Student: What surface does this minibinder cover on its target, the Ferrimicrobium phosphoribosylformylglycinamidine synthase subunit PurS?

The target sequence is MKYRISVRVMPKAGISDPEGKAIHDAALQLGYGEVVQVHAGRSFEVEGEYDSRDAAENGAQKLAERLLANPVIQTYEIVAVEELR

The starting binder, of 94 residues, is MTAAEREEEARIARLRLAMVEQRLRTKEREYERSPGRDPAAEQQAVLALMGIALELGGTVLDPSAAPRDRRLAFRLLRRIARRYGFDLADYLGQ

Predicted starting complex, target first:
């Protein structure tokens, strides 16, 4: 079965995020005064062949924690697991 | 942690660094080919380089990364911080 797993990688809470700060500063200059904070990260779409949804999710979790996120400064989250035709 | 596990963690950290280094080369080449670029495109390039810099700092701070890889990450981080006007301290956990 083919699956698409969506992974979100973000800076850890409390870690400096200059990209997010720069975006927030620009948003304030453009008049988005209600914006309190911006957090900047990356998303990944992982497509693979797995025996089940649980296997797909587990495989993507291992990939994310080993390769997609640097555990010193980042966390990851599995956002979606979709079976493909 | 066994010696084999430490070696594997160092190998993984090197792979992450290689991926970040490739992203850096690609982004820098993209903008060097097209001087006189639209200011919005320049701003997007700088934002991407800030994300790359954060990941380089992550390798510098990673105790499981080999000393050679931490030194390479630091040299790359310092170079792009100087070139693009980033504050190096923002990327080293300060």
């Amino acid at each position: 079965m083919k699956y698409r797993i969506s992974v979100r990688v973000m800076p850890k809470a409390g870690i400096s995020d200059p990209e997010g700060k720069a975006i927030h500063d620009a948003a304030l200059q453009l008049g988005y005064g209600e914006v309190v904070q911006v957090h900047a990260g990356r998303s990944f779409e992982v497509e693979g062949e797995y025996d089940s949804r649980d296997a797909a999710e587990n495989g993507a979790q291992k990939l994310a924690e080993r390769l997609l996120a640097n555990p010193v400064i980042q966390t990851y989250e599995i956002v979606a697991v979709e079976e493909l035709r | 942690m066994t010696a084999a596990e430490r070696e594997e963690e160092a190998r993984i950290a090197r792979l992450r660094l290689a991926m970040v280094e490739q992203r850096l080369r690609t982004k820098e080449r993209e903008y060097e080919r097209s001087p006189g670029r639209d200011p919005a495109a320049e701003q997007q390039a700088v934002l991407a380089l800030m994300g790359i810099a954060l990941e380089l700092g992550g390798t510098v701070l990673d105790p499981s990364a080999a000393p050679r890889d931490r030194r390479l990450a630091f040299r790359l981080l310092r170079r792009i911080a100087r070139r693009y006007g980033f504050d190096l301290a923002d990327y080293l956990g300060q």

Tutor: It covers a patch of helices, loops and strands. The target's Pro11, Pro18, Ile23, Leu67 and Val72 offer nonpolar surface, with Glu19, Arg42 and Arg66 adding charge. All structures and binding outcomes here are computed, with nothing measured in an assay. Each round is compared with the reference, the best design so far.

Student: How would you describe the impact of changing the binder's Tyr91 to Phe?

Tutor: Negative, by the prediction, so Tyr stays. Either ring, on the binder's fourth helix, rests against the target's Pro18. Only the hydroxyl is lost, and the contacts don't show why it matters.

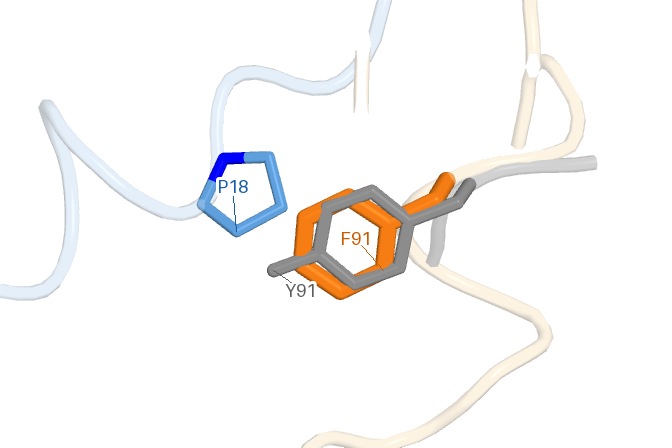
Tyr91 to Phe beside the target's Pro18, with the old side chain gray, the new one orange and target residues blue. Here and below, any dashes link polar atoms that lie close in one sampled model; only those that persist from model to model count as bonds in the text.

Student: Would Glu8 to Asp, Leu47 to Arg, Leu54 to Gln and Gly58 to Asp hurt the binder's grip?

Tutor: Yes, predicted binding is far weaker, with no reliable pose. In the reference, Glu8 on the first helix forms a salt bridge with the target's Arg66. On the second helix, Leu47 lies against the target's Glu19 and Ile23, and Leu54 against its Pro11. Making those leucines polar may spoil the packing, but no replacement is isolated.

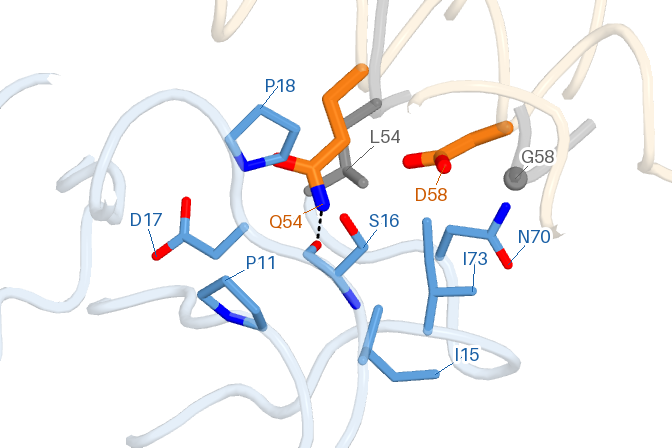
Leu54 to Gln and Gly58 to Asp, with the target's Pro11, Pro18, Asn70 and Ile73.

Student: Does Glu55 to Asp help or hurt?

Tutor: It is predicted to hurt. Glu55, on the second helix, only grazes the target's Arg42, Asn70 and Gln74. The shorter Asp makes a hydrogen bond to that Gln74, so the contacts don't explain the loss. A new hydrogen bond need not improve a design.

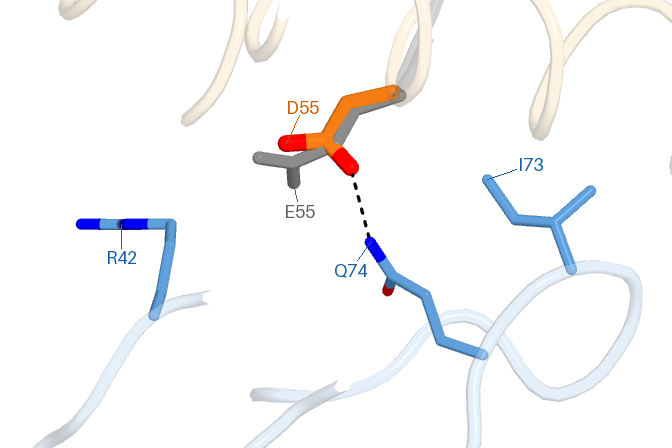
Glu55 to Asp, with the target's Arg42, Ile73 and Gln74.

Student: Is a variant with Ile12 to Trp, Arg16 to Phe, Gln43 to His and Asp62 to Asn likely to gain or lose affinity?

Tutor: It is expected to lose a great deal. Trp12 extends Ile12's packing from the target's Arg66 to Leu67, Asn62 still meets the target's Val72, and His43 has no steady contact. New salt bridges appear elsewhere too. But Phe16, while still against the target's Leu67 and Asn70, cannot make Arg16's hydrogen bond to the target's backbone at Arg66. That is one plausible cost.

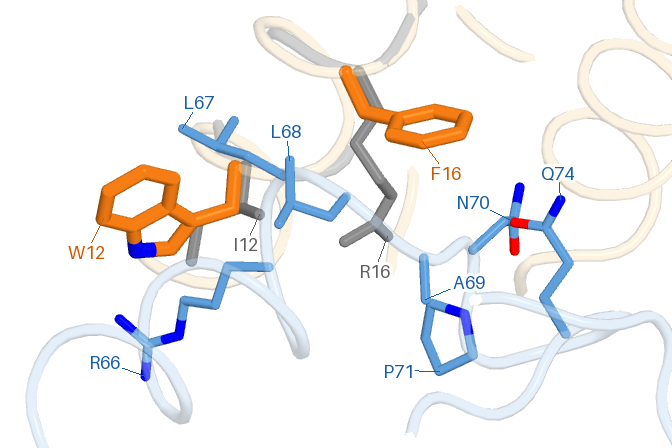
Arg16 to Phe and Ile12 to Trp, with the target's Arg66, Leu67, Ala69 and Asn70.

Student: What is the impact of Gly58 to Val?

Tutor: Strongly negative in the prediction, with no convincing pose. Gly58, on the second helix, just brushes the target's Asn70, Val72 and Ile73. Since this replacement stands alone, I infer that the helix passes too close to that loop to accommodate a branched side chain.

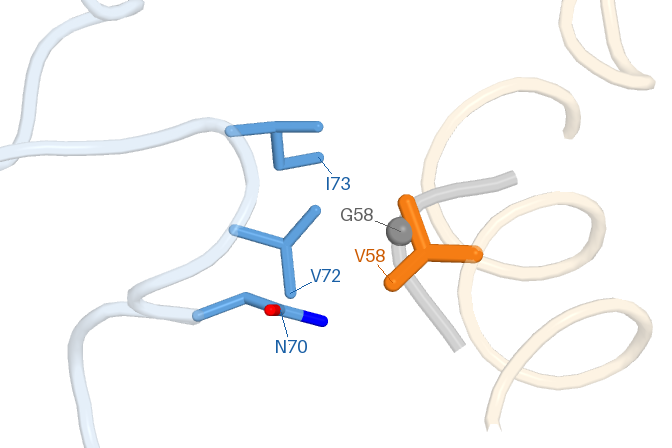
Gly58 to Val, with the target's Asn70, Val72 and Ile73.

Student: Would Arg16 to Val, Leu47 to His, Gly58 to His and Pro63 to Val weaken the grip?

Tutor: Yes, the modelled binding is far worse and the pose uncertain. Val cannot supply Arg16's hydrogen bond, and His is more polar than Leu47. Loop residue Pro63 hardly meets the target's Val72. Crowding at binder position 58 might be enough, though the causes can't be separated.

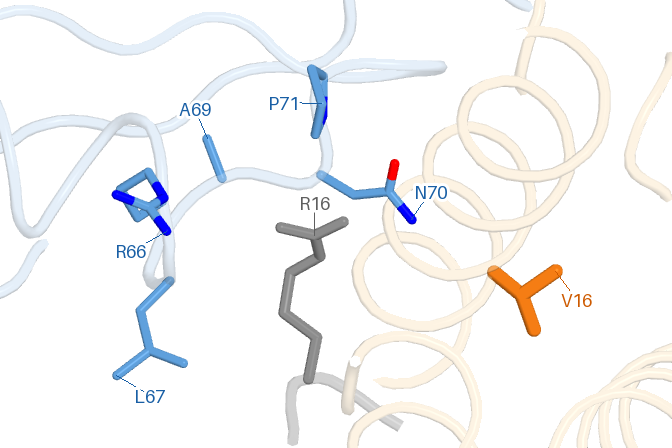
Arg16 to Val, laid onto the earlier design's pose, with the target's Arg66, Leu67 and Asn70.

Student: Do Glu8 to Asp, Arg16 to Tyr, Ala48 to Tyr and Leu54 to Thr help or hurt?

Tutor: They hurt predicted binding badly, leaving no dependable pose. Asp has less reach toward the target's Arg66, and Thr less toward its Pro11. Tyr removes Arg16's charge and adds bulk where Ala48 skims the target's Glu19. Any of these could contribute.

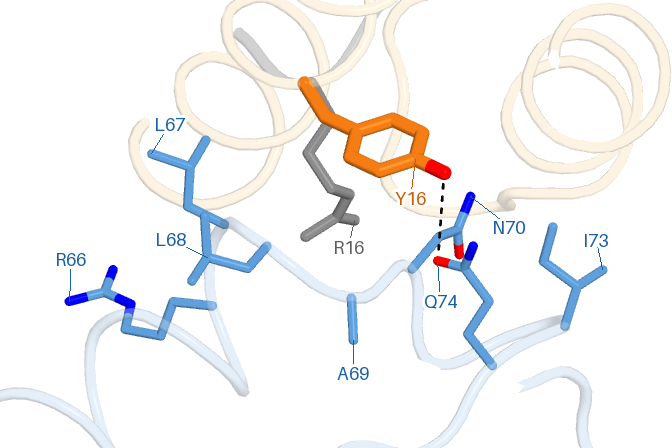
Arg16 to Tyr, with the target's Arg66, Leu67, Ala69 and Asn70.

Student: Is Leu54 to Phe likely to gain or lose affinity?

Tutor: It is predicted to gain, and becomes the reference. Leu54 packs against the target's Pro11, whereas Phe also reaches its Ile15, Ile73 and Gln74. The broader ring probably fills a largely nonpolar hollow that Leu leaves partly empty.

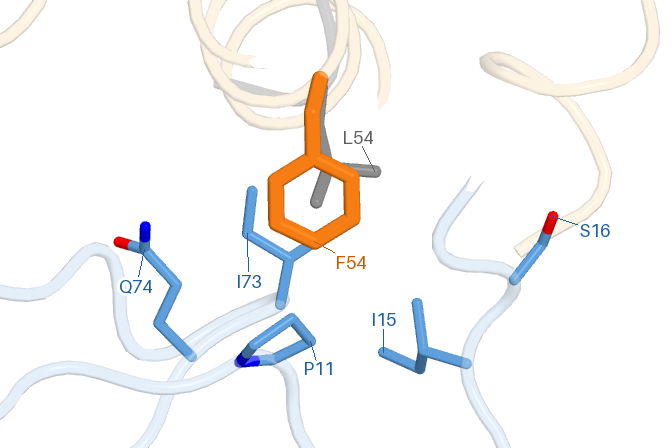
Leu54 to Phe, with the target's Pro11, Ile15, Ile73 and Gln74.

Student: How would you describe the impact of Met19 to Glu, Leu47 to Met, Met50 to Phe and Leu61 to Ala?

Tutor: Very negative, by the prediction. Binder position 19, on the first helix, trades packing against the target's Leu67 for a salt bridge with its Arg42. Met47 keeps the target's Ile23 but loses its Glu19. Phe50 adds the target's Pro18 to Met50's contacts with the target's Glu19 and Ala22, and position 61 stays marginal. The lost packing may outweigh the additions.

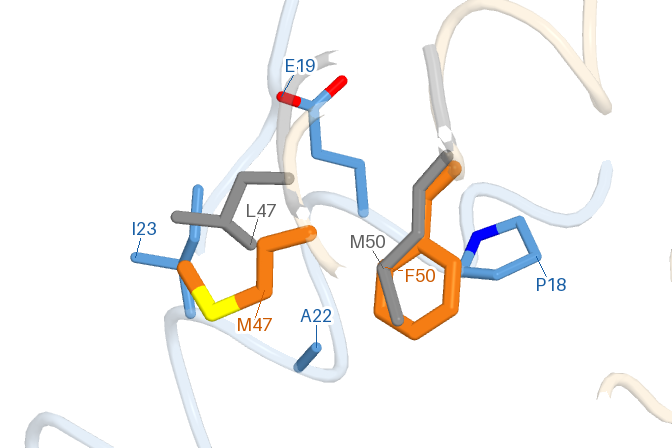
Met50 to Phe and Leu47 to Met, with the target's Pro18, Glu19, Ala22 and Ile23.

Student: Would Ile12 to Leu, Gly51 to Ile, Phe54 to Met and Gln94 to Met hurt the grip?

Tutor: Yes, predicted binding drops sharply, and no clear pose emerges. Met gives up Phe54's ring, while Ile adds bulk where Gly51 passes the target's Glu19. Either might disturb the second helix's fit, though the changes near the target's Arg66 and at the binder's tail can't be excluded.

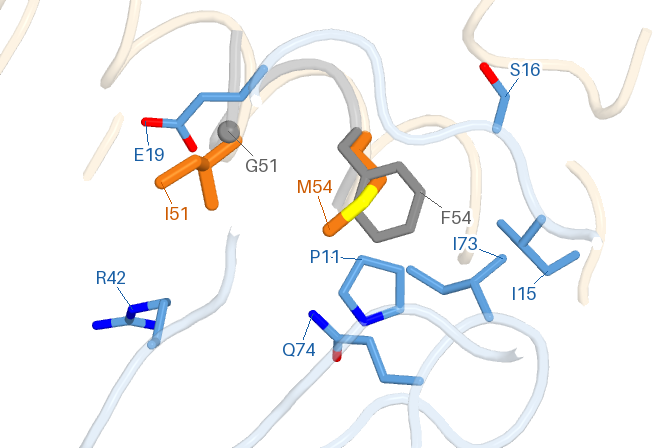
Phe54 to Met and Gly51 to Ile, with the target's Pro11, Ile15, Glu19 and Ile73.

Student: Do Glu8 to Asp, Leu47 to Met, Gly58 to Gln and Leu61 to Phe help or hurt?

Tutor: They hurt greatly in the prediction, with no trustworthy pose. In the current reference, Gly58's backbone makes a hydrogen bond to the target's Asn70. Such a close approach fits the idea that side chains crowd this spot, although Gln isn't tested alone.

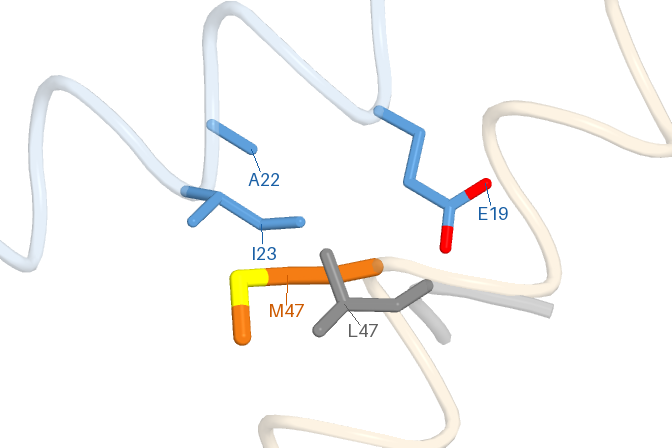
Leu47 to Met, with the target's Glu19, Ala22 and Ile23.

Student: Would Leu47 to Ile, Gly51 to Lys, Phe54 to Tyr and Tyr91 to Glu gain or lose affinity?

Tutor: A large loss is expected, and the binder finds no reliable placement. Glu removes the ring that covers the target's Pro18, Tyr brings a hydroxyl toward the hollow by its Ile15 and Ile73, and Lys may crowd the second helix. Blame can't be divided among them and Ile47.

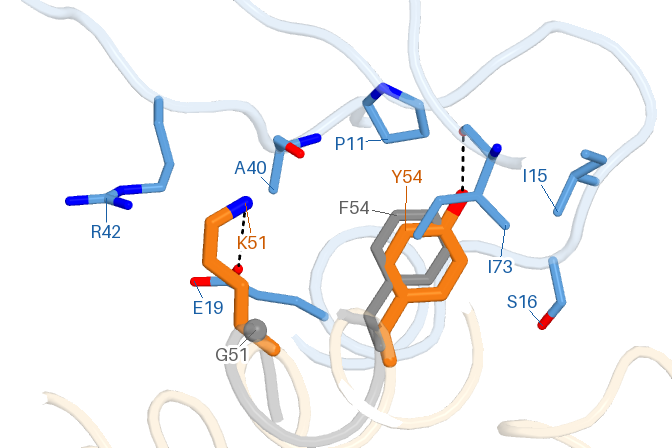
Phe54 to Tyr and Gly51 to Lys, with the target's Pro11, Ile15, Glu19 and Ile73.

Student: What is the impact of Leu56 to Tyr?

Tutor: Negative, as modelled. Neither side chain at this second-helix position touches the target consistently, and the binder's Glu9 even gains a salt bridge with the target's Arg66. The contacts don't explain the loss, which might arise within the binder.

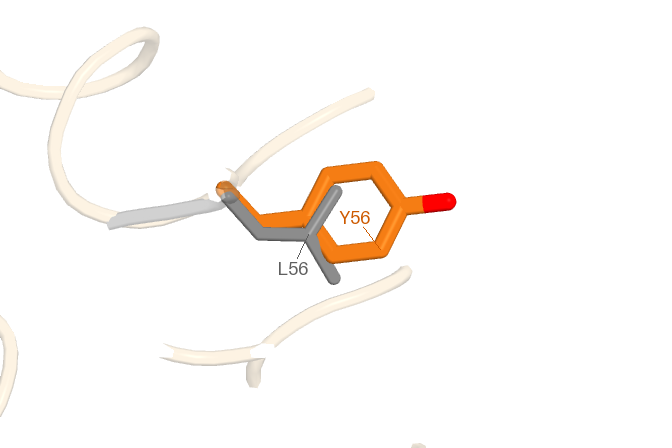
Leu56 to Tyr, with no target residue close enough to draw.

Student: Would Glu8 to Pro, Arg16 to His, Phe54 to Lys and Gln94 to Met hurt the grip?

Tutor: Yes, predicted binding is much weaker. Pro8 loses the salt bridge and may distort its helix. His16 bonds to the target's backbone at Leu67, losing Arg16's bonds at Arg66 and Ala69. Lys54 swaps the ring's packing for hydrogen bonds to the target's Ser16, and Met94 settles against its Ile15. The new contacts seem poor compensation.

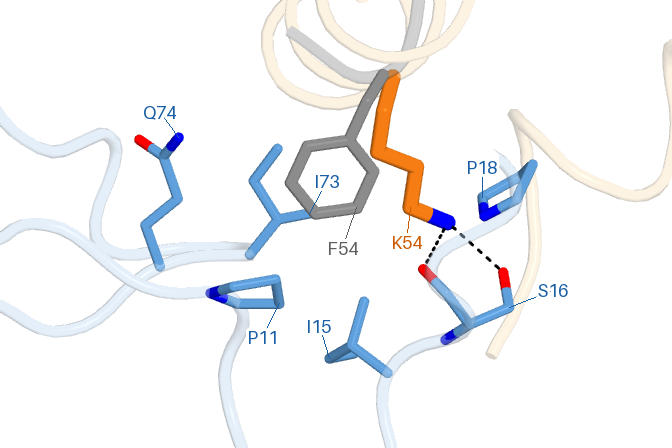
Phe54 to Lys, with the target's Pro11, Ile15, Ser16 and Ile73.

Student: Does Tyr84 to Phe help or hurt?

Tutor: Neither, as predicted binding is about the same, and the reference keeps Tyr. This third-helix position has no lasting target contact with either ring, which may be why its hydroxyl matters little.

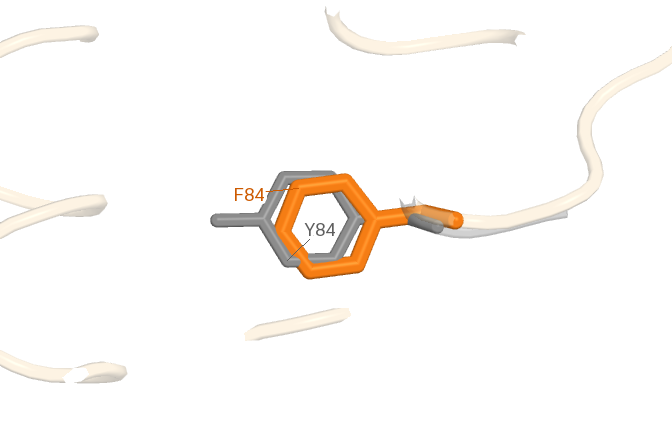
Tyr84 to Phe, with no target residue close enough to draw.

Student: Would Met19 to Leu, Glu28 to Leu, Pro35 to Arg and Gly93 to Asp gain or lose affinity?

Tutor: They are predicted to gain, and all enter the reference. Leu19 keeps Met19's packing against the target's Leu67, while the others make no steady target contact before or after. The binder's Gln94 gains a hydrogen bond to the target's backbone at Ser16, although its Arg11 now sits near the like-charged target Arg66. No single replacement can take the credit.

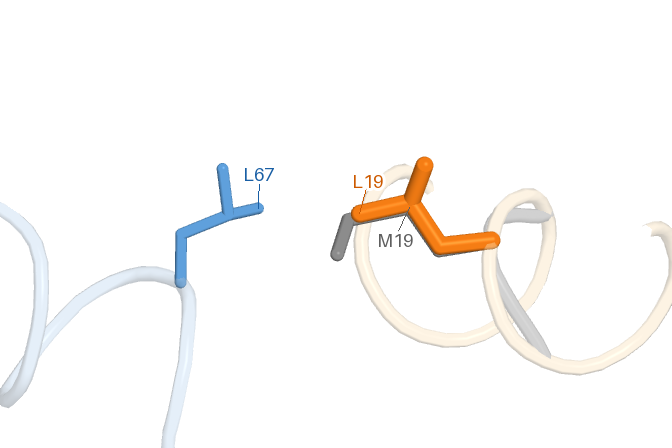
Met19 to Leu beside the target's Leu67.

Student: How would you describe the impact of Glu8 to Phe, Arg16 to Val, Phe54 to Met and Leu61 to Met?

Tutor: Heavily negative in the prediction, with no credible pose. Leu61 only skirts the target's Val72 and Ile73, but the other changes remove a salt bridge partner, a hydrogen bond donor and the ring by the target's Pro11. Their combined loss probably unseats the binder.

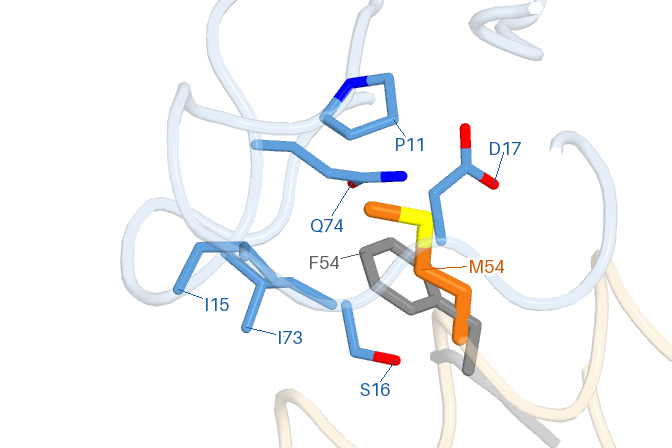
Phe54 to Met, with the target's Pro11, Ile15, Ile73 and Gln74.

Student: Which design is best overall?

Tutor: The one carrying Leu54 to Phe, Met19 to Leu, Glu28 to Leu, Pro35 to Arg and Gly93 to Asp. It is predicted to bind better than the start, with a confidently modelled interface.

Its sequence is MTAAEREEEARIARLRLALVEQRLRTKLREYERSRGRDPAAEQQAVLALMGIAFELGGTVLDPSAAPRDRRLAFRLLRRIARRYGFDLADYLDQ

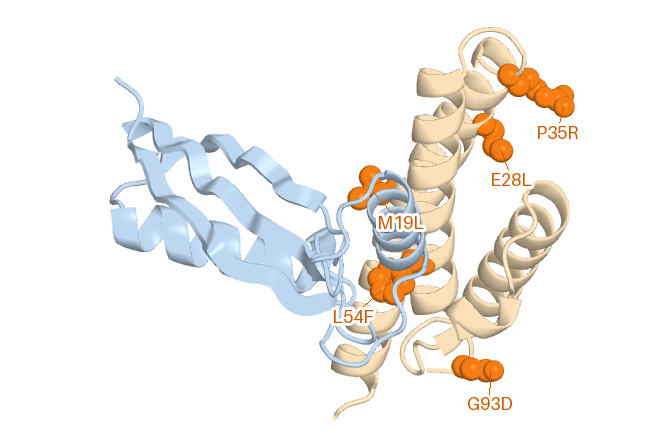
The final complex, with the target pale blue, the binder pale orange and side chains that differ from the start as orange spheres.

Student: What does this target want from a binder?

Tutor: The predictions favor Phe at binder position 54, against the target's Pro11, Ile15, Ile73 and Gln74, and Gly at 58, close to its Asn70. They also prefer Tyr to Phe at 91, over the target's Pro18. Single replacements support those choices.

With less direct evidence, they favor Glu8 pairing with the target's Arg66, and Arg16 bonding to the target's backbone at Arg66 and Ala69. Nonpolar side chains complete the interface, with Ile12 against the target's Arg66, Leu19 against its Leu67, and Leu47 and Met50 along the helix bearing its Glu19, Ala22 and Ile23.

The predictions argue against bulk at binder position 58 and possibly 51, Asp at 55, Tyr at 56, and trading nonpolar packing for new polar contacts.